Q: Which surface does this nanobody cover on its target, a carrier domain-containing protein from Mycobacteriaceae?

Target: MTGTVVIPEDTEIIGVLRDALSKLLPPEDLAQVDLAAVEAGTALLSLPIDSVVLMALMNELEDQFAVFIPEEEAFAFTVVGDIGAFIRQRLRDKAKRRQQA

Starting nanobody, numbered sequentially: QVQLVESGGGLVQAGGSLRLSCAASGFTSGIQSAHWYRQAPGKEREWVAAINLLTGATHYADSVKGRFTISRDNAKNTVYLQMNSLKPEDTAVYYCNVIRADGGRDGGEYWGQGTQVTVSS

Predicted starting complex, target first:
Amino acid sequence: MTGTVVIPEDTEIIGVLRDALSKLLPPEDLAQVDLAAVEAGTALLSLPIDSVVLMALMNELEDQFAVFIPEEEAFAFTVVGDIGAFIRQRLRDKAKRRQQA
Amino acid sequence: QVQLVESGGGLVQAGGSLRLSCAASGFTSGIQSAHWYRQAPGKEREWVAAINLLTGATHYADSVKGRFTISRDNAKNTVYLQMNSLKPEDTAVYYCNVIRADGGRDGGEYWGQGTQVTVSS
């Protein structure tokens, strides 16, 4: 059995984030944002997300990538790239533990 | 009101280096991230680098990774972009951008005037 942990690229993580927001945001907010333009440099405060949407987004990302994102970490993210970097680091740490086991 | 002034642009030969500065004045609490953008003539503005000012985490566009470094000097309320191994395609006006959150309706983004970087072959 291959136990390789796959570390997704930032573009994959951002794609999942865009898809999650398309489902989480109400239509009036979706009309105000260009989700296709979201990139690692996008400031989270520039998106129409409040704390409820933010936590729902984190839950979706946790499910999709099988990682845990503590609430205090989520509230320290300020740009989209922070999210991808955190997820990738958690997965690298998981991969390291499997190699050492 | 936050005001941003970029400096450090100029003319440099390919392979050279420049350090851009973005000095914030009128700074209050609530600035959460800083960014560098650039715009070449006839092209759309593109994102270059970002720093999370709460954690210090940094992010870069693929075209500049390994060559550019964004940083902050907290004592001076200044954000920097160290640009190494410059290429003619890095020629652009470079803009500093900060994102502020405060408890009010005036949260938003602030922009500097831009500084020209010209890289000759």
């Amino acid at each position: 059995m291959t136990g390789t942990v796959v570390i997704p690229e930032d573009t994959e993580i951002i794609g999942v984030l865009r898809d999650a927001l398309s489902k989480l945001l109400p239509p009036e907010d979706l009309a105000q944002v260009d989700l296709a333009a979201v990139e690692a440099g996008t400031a989270l405060l520039s998106l129409p997300i409040d704390s409820v949407v933010l936590m729902a987004l984190m839950n979706e990302l946790e499910d999709q990538f099988a990682v845990f994102i503590p609430e205090e970490e989520a509230f320290a993210f300020t740009v989209v790239g922070d999210i991808g970097a955190f997820i990738r680091q958690r997965l690298r740490d998981k991969a390291k533990r499997r190699q050492q086991a | 009101q936050v005001q941003l002034v970029e400096s450090g642009g100029g003319l440099v030969q390919a392979g050279g280096s420049l350090r851009l500065s973005c000095a914030a004045s009128g700074f209050t609490s609530g600035i959460q991230s800083a960014h560098w953008y650039r715009q070449a003539p006839g092209k759309e503005r593109e994102w270059v680098a970002a720093i999370n000012l709460l954690t210090g985490a940094t992010h870069y566009a693929d075209s500049v990774k390994g060559r550019f470094t964004i940083s902050r000097d907290n004592a001076k309320n200044t954000v920097y972009l160290q640009m190494n191994s410059l290429k003619p395609e890095d020629t652009a006006v470079y803009y500093c951008n900060v994102i502020r959150a405060d408890g009010g309706r005036d949260g938003g983004e602030y922009w500097g005037q831009g500084t020209q970087v010209t890289v000759s072959s």

A: It covers two neighbouring stretches of loop and helix, target E39 to S46 and A76 to A85. Nanobody CDR1 and CDR3 meet target A43 and L45, CDR2 meets the region around T78 and D82, and framework W47 lies against E39, A40 and G41. All structures and outcomes here are computed predictions, not measurements.

Q: Each variant builds on the best design so far, the reference. Is A50V+I99L+R100M expected to keep, gain or lose binding?

A: Likely to lose a great deal. Nanobody I99 originally rests against target A43 and L45, while A50 and R100 only graze the target. The variant has no reliable placement, so the cause is unclear.

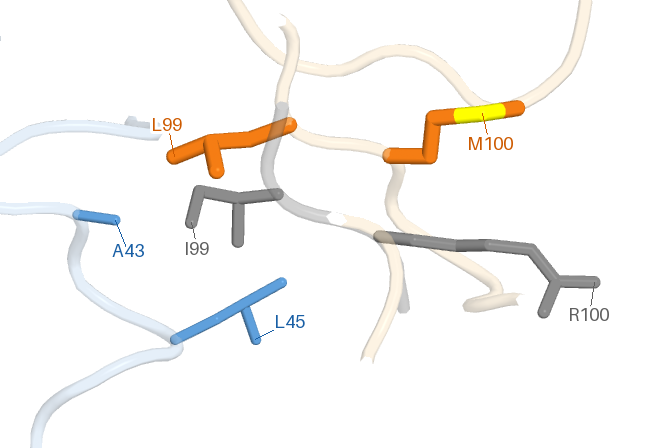
I99L and R100M near target A43 and L45, with old side chains gray, new ones orange and target residues blue. These views use one predicted model apiece and draw its polar contacts as dashes; the discussion ignores those that don't recur across predictions.

Q: Is it correct that I99A+R100Y+A101V outperforms the reference?

A: Correct, as predicted, and it becomes the reference. In CDR3, A99 gives up target A43 but keeps L45, V101 now sits against L45, and Y100 stays peripheral. Nanobody A50 also settles against target V79. Redistributing hydrophobic bulk around L45 may improve the fit, though no replacement is isolated.

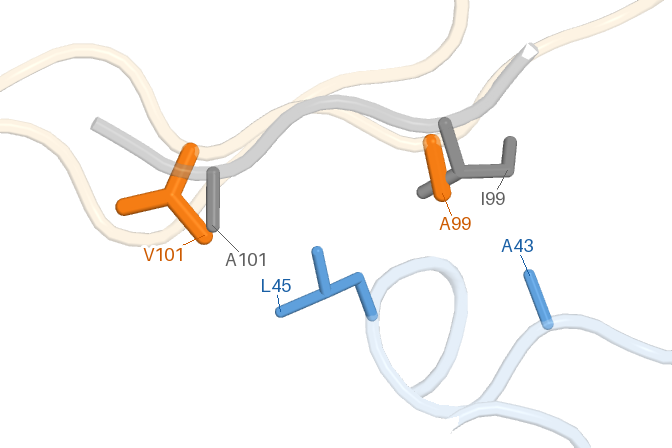
I99A and A101V beside target A43 and L45.

Q: Which binds more tightly, Q32L+N52I+L54V or the reference?

A: The reference, by a wide predicted margin. Nanobody Q32 and L54 contact target T78, and N52 hydrogen-bonds to T78, D82 and the A76 backbone. The variant finds no dependable pose, plausibly because isoleucine cannot supply those side-chain bonds.

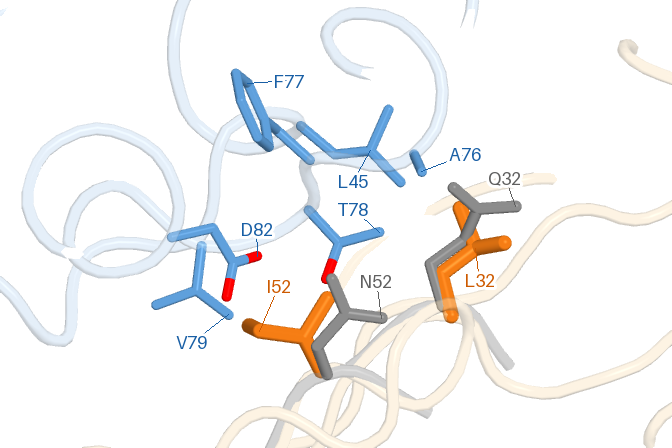
N52I and Q32L overlaid on the earlier pose, near target L45, T78 and D82.

Q: With S33N+N52G+L53N, does the nanobody become less sticky?

A: Yes, far less in the prediction, with no settled pose. Nanobody S33 and L53 only skim the target, so losing the N52 side chain and its hydrogen bonds is a reasonable suspect.

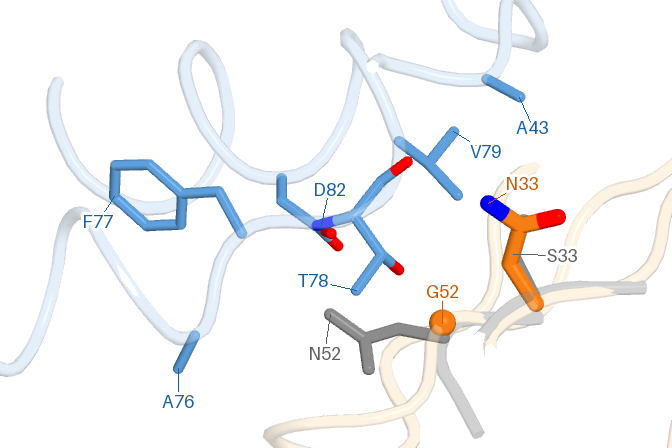
N52G and S33N overlaid on the earlier pose, near target A76, T78 and D82.

Q: Does S33I+I51R+H59R compromise binding?

A: Yes, severely, as modelled. Nanobody H59 in CDR2 lies against target V79, G81 and D82, hydrogen-bonding to D82's side chain and backbone. Arginine might seem suited to aspartate, but this variant cannot be placed reliably. Added bulk at 33 and 51, both near target V79, may contribute.

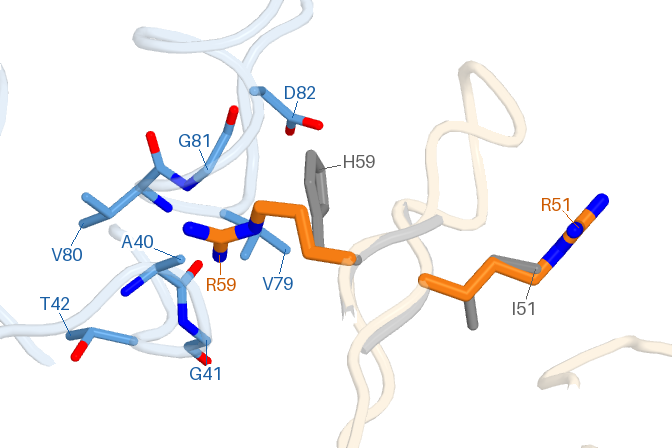
H59R and I51R overlaid on the earlier pose, near target V79, G81 and D82.

Q: Should I expect I51L+L53F to keep, gain or lose binding?

A: Likely to keep it, and the reference stays. Nanobody position 51 loses a faint contact with target V79, F53 merely brushes T78 as leucine does, and L54 adds contact with A76. These marginal positions seem to tolerate hydrophobic swaps.

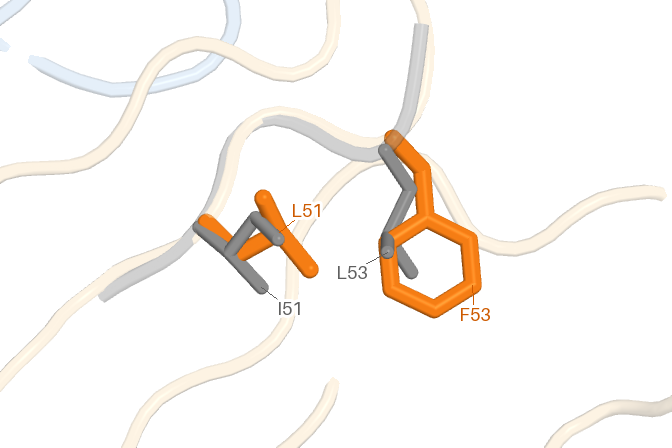
L53F and I51L, with no target residue close enough to show.

Q: Does H35R+H59I+Y100E outperform the reference?

A: No, it is predicted to underperform badly, with no trustworthy pose. Nanobody H35 in CDR1 hydrogen-bonds to the target's G41 backbone and contacts A43 and V79. Arginine may be too long there, and isoleucine at 59 cannot make histidine's bonds to D82.

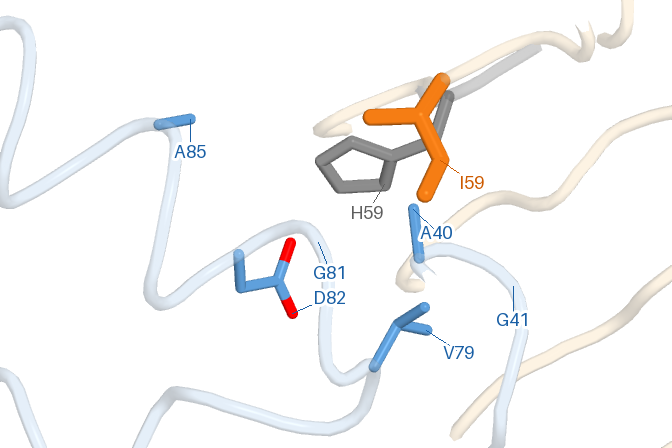
H59I overlaid on the earlier pose, near target V79, G81 and D82.

Q: Which binds more tightly, Y100K+D106S or the reference?

A: The variant is predicted to, and becomes the reference. Nanobody position 100 still only grazes target L45, and 106 makes no lasting contact before or after, so contacts do not explain the gain. A more positive CDR3 might suit this acidic target.

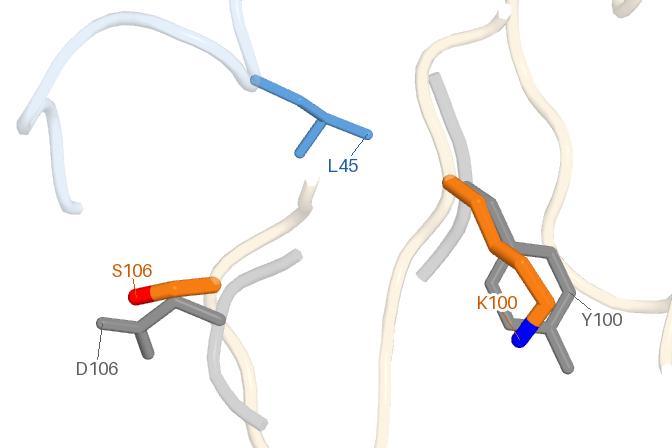
Y100K and D106S with target L45.

Q: Does S33N+H59F+G107P make the nanobody less sticky?

A: Yes, much less in the prediction, and its placement is uncertain. Phenylalanine lacks the ring nitrogens that let H59 bond to target D82. Proline could also constrain CDR3 where G107 skirts target L45.

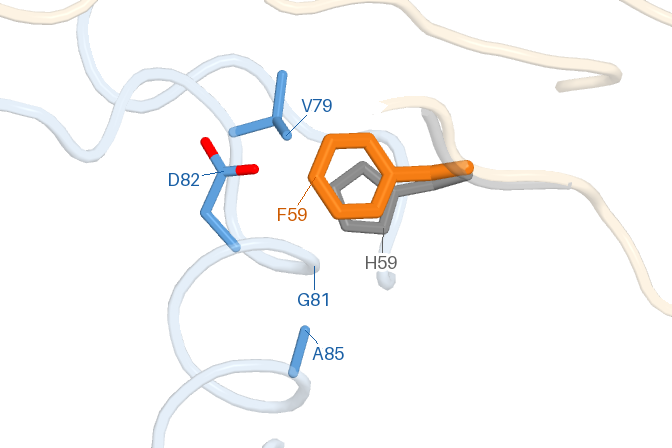
H59F overlaid on the earlier pose, near target V79, G81 and D82.

Q: Does Q32R+K100P compromise binding?

A: Yes, the computed loss is large, with no clear pose. Nanobody Q32 contacts target L45 and T78, with a backbone hydrogen bond to T78, whereas K100 hardly reaches L45. Either arginine fits poorly or proline distorts CDR3; this pair alone cannot say which.

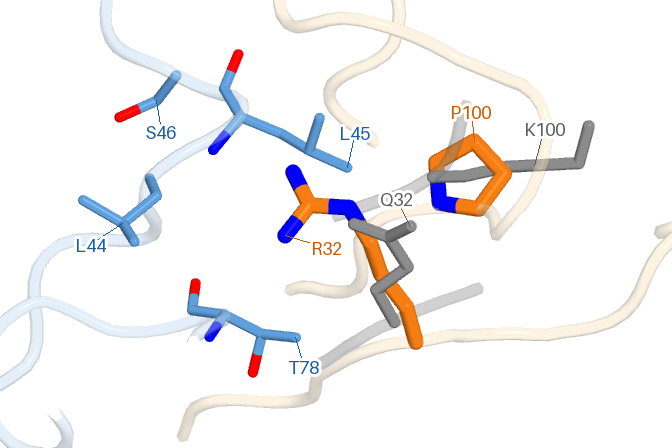
Q32R and K100P overlaid on the earlier pose, near target L45 and T78.

Q: Is A57E+H59F+G107D expected to keep, gain or lose binding?

A: Likely to lose heavily. Nanobody F59 still lies against target V79, G81 and D82, but the hydrogen bonds vanish, suggesting that a ring alone is insufficient. E57 also puts negative charge near D82, and D107 loses glycine's faint contact with L45.

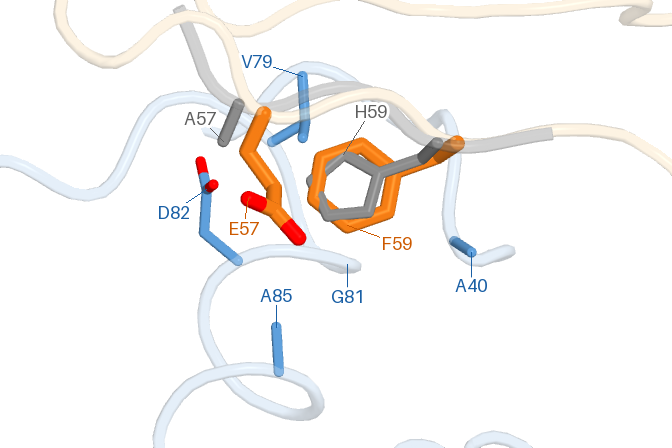
H59F and A57E near target V79, G81 and D82.

Q: Does S33P+L54V+E109L outperform the reference?

A: No, it falls far short in the prediction and has no reliable pose. Leucine cannot reproduce nanobody E109's hydrogen bond to target S46. Proline may also bend CDR1, and valine shortens the side chain resting on target T78.

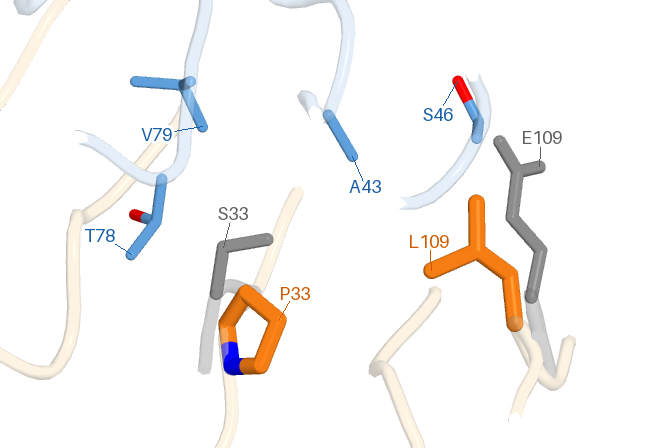
S33P and E109L overlaid on the earlier pose, near target A43, S46 and T78.

Q: Which binds more tightly, S33F+H35Q+A57Y or the reference?

A: The reference, by far, as modelled; the variant's placement is unresolved. Phenylalanine may crowd the space nanobody S33 occupies beside target A43, T78 and V79. Glutamine may miss H35's bond to G41, and tyrosine adds bulk near D82.

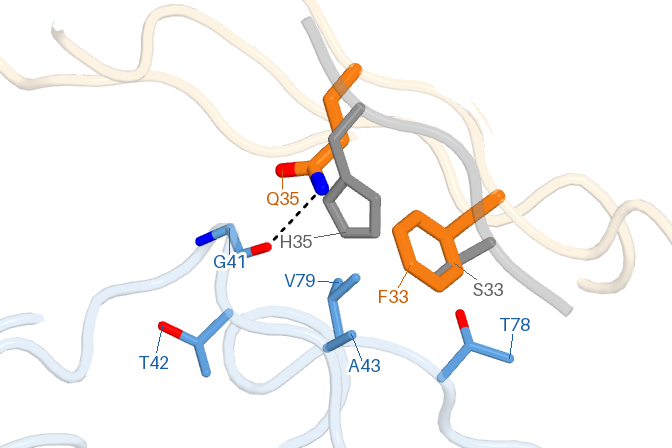
S33F and H35Q near target G41, A43 and T78.

Q: With L53M+T55L+A99P, does the nanobody become less sticky?

A: Yes, it is predicted to. Nanobody M53 stays marginal, L55 gains contact with target A76, P99 adds A43, and R105 forms a salt bridge with target D29. However, V101 loses L45 and H59 sits less closely against D82, which may outweigh those additions.

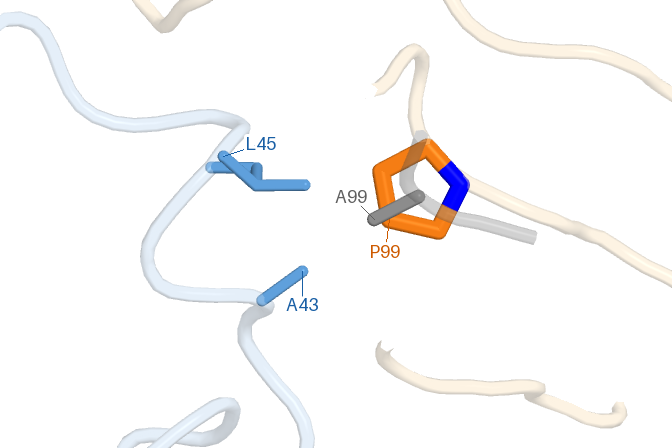
A99P beside target A43 and L45.

Q: Does A99M+G107W compromise binding?

A: Yes, according to the prediction. Nanobody M99 extends from target L45 to A43 and S46, and W107 covers L45 and S46, where glycine hardly reaches. The extra contacts do not explain the loss, though crowding or reduced loop flexibility could.

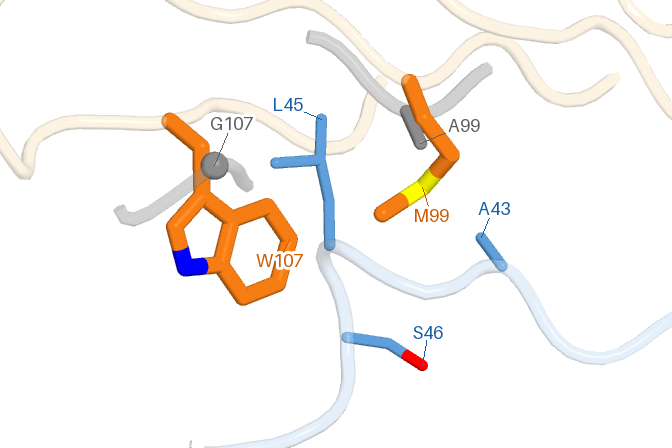
A99M and G107W around target A43, L45 and S46.

Q: Is Q32R+K100R expected to keep, gain or lose binding?

A: Likely to keep it, so the reference stands. Nanobody R32 preserves the contacts with target L45 and T78, including the backbone bond. R100 stays peripheral, and R105 gains a salt bridge to target D29. This points to proline as the likelier problem in Q32R+K100P.

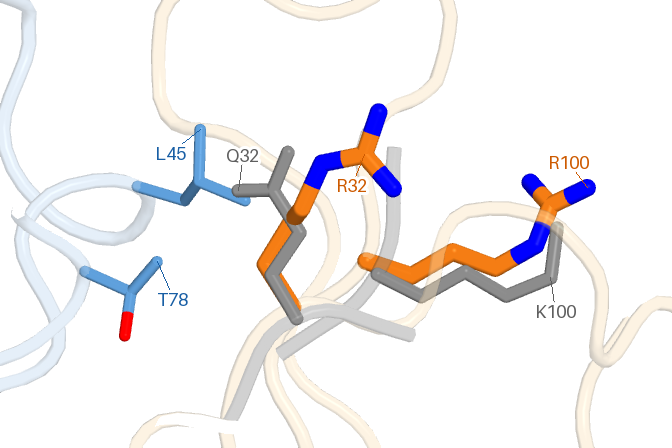
Q32R and K100R near target L45 and T78.

Q: Does S33L+L54K+A57R outperform the reference?

A: No, it is predicted to do far worse, with no dependable pose. Lysine replaces nanobody L54's hydrophobic side chain at target T78, and leucine may crowd position 33. Any attraction between R57 and target D82 apparently cannot compensate.

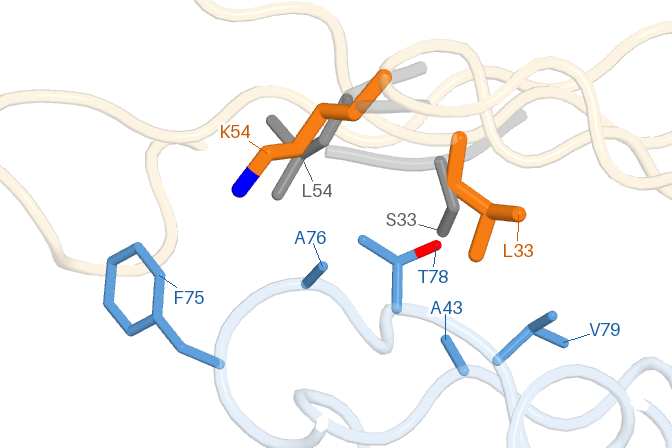
S33L and L54K near target A43, T78 and V79.

Q: Which design comes out best overall?

A: The one carrying I99A+R100K+A101V+D106S, all in CDR3. Its predicted binding is far better than the starting design's, and its interface is modelled with confidence.

Final nanobody: QVQLVESGGGLVQAGGSLRLSCAASGFTSGIQSAHWYRQAPGKEREWVAAINLLTGATHYADSVKGRFTISRDNAKNTVYLQMNSLKPEDTAVYYCNVAKVDGGRSGGEYWGQGTQVTVSS

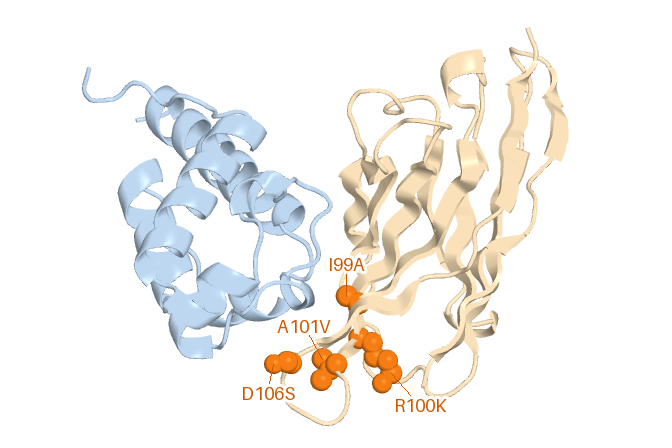
The final complex, with the target pale blue, the nanobody pale orange and side chains that differ from the start as orange spheres.

Q: What does this target want from a binder?

A: The predictions favor precisely placed polar groups: nanobody H35 for the target's G41 backbone, N52 for A76, T78 and D82, H59 for D82, and E109 for S46. Hydrophobic support comes from nanobody W47 over target E39 to G41, and L54 against T78. Around target L45, they favor small A99 paired with V101, while position 32 accepts glutamine or arginine. Lysine or arginine suits position 100, alongside serine at 106.

They disfavor replacing those hydrogen-bonding residues, altering S33 or L54, adding bulk at 99 and 107, and introducing proline into these loops. Because replacements always come in groups, each individual preference remains an inference, and more contact alone does not mean better predicted binding.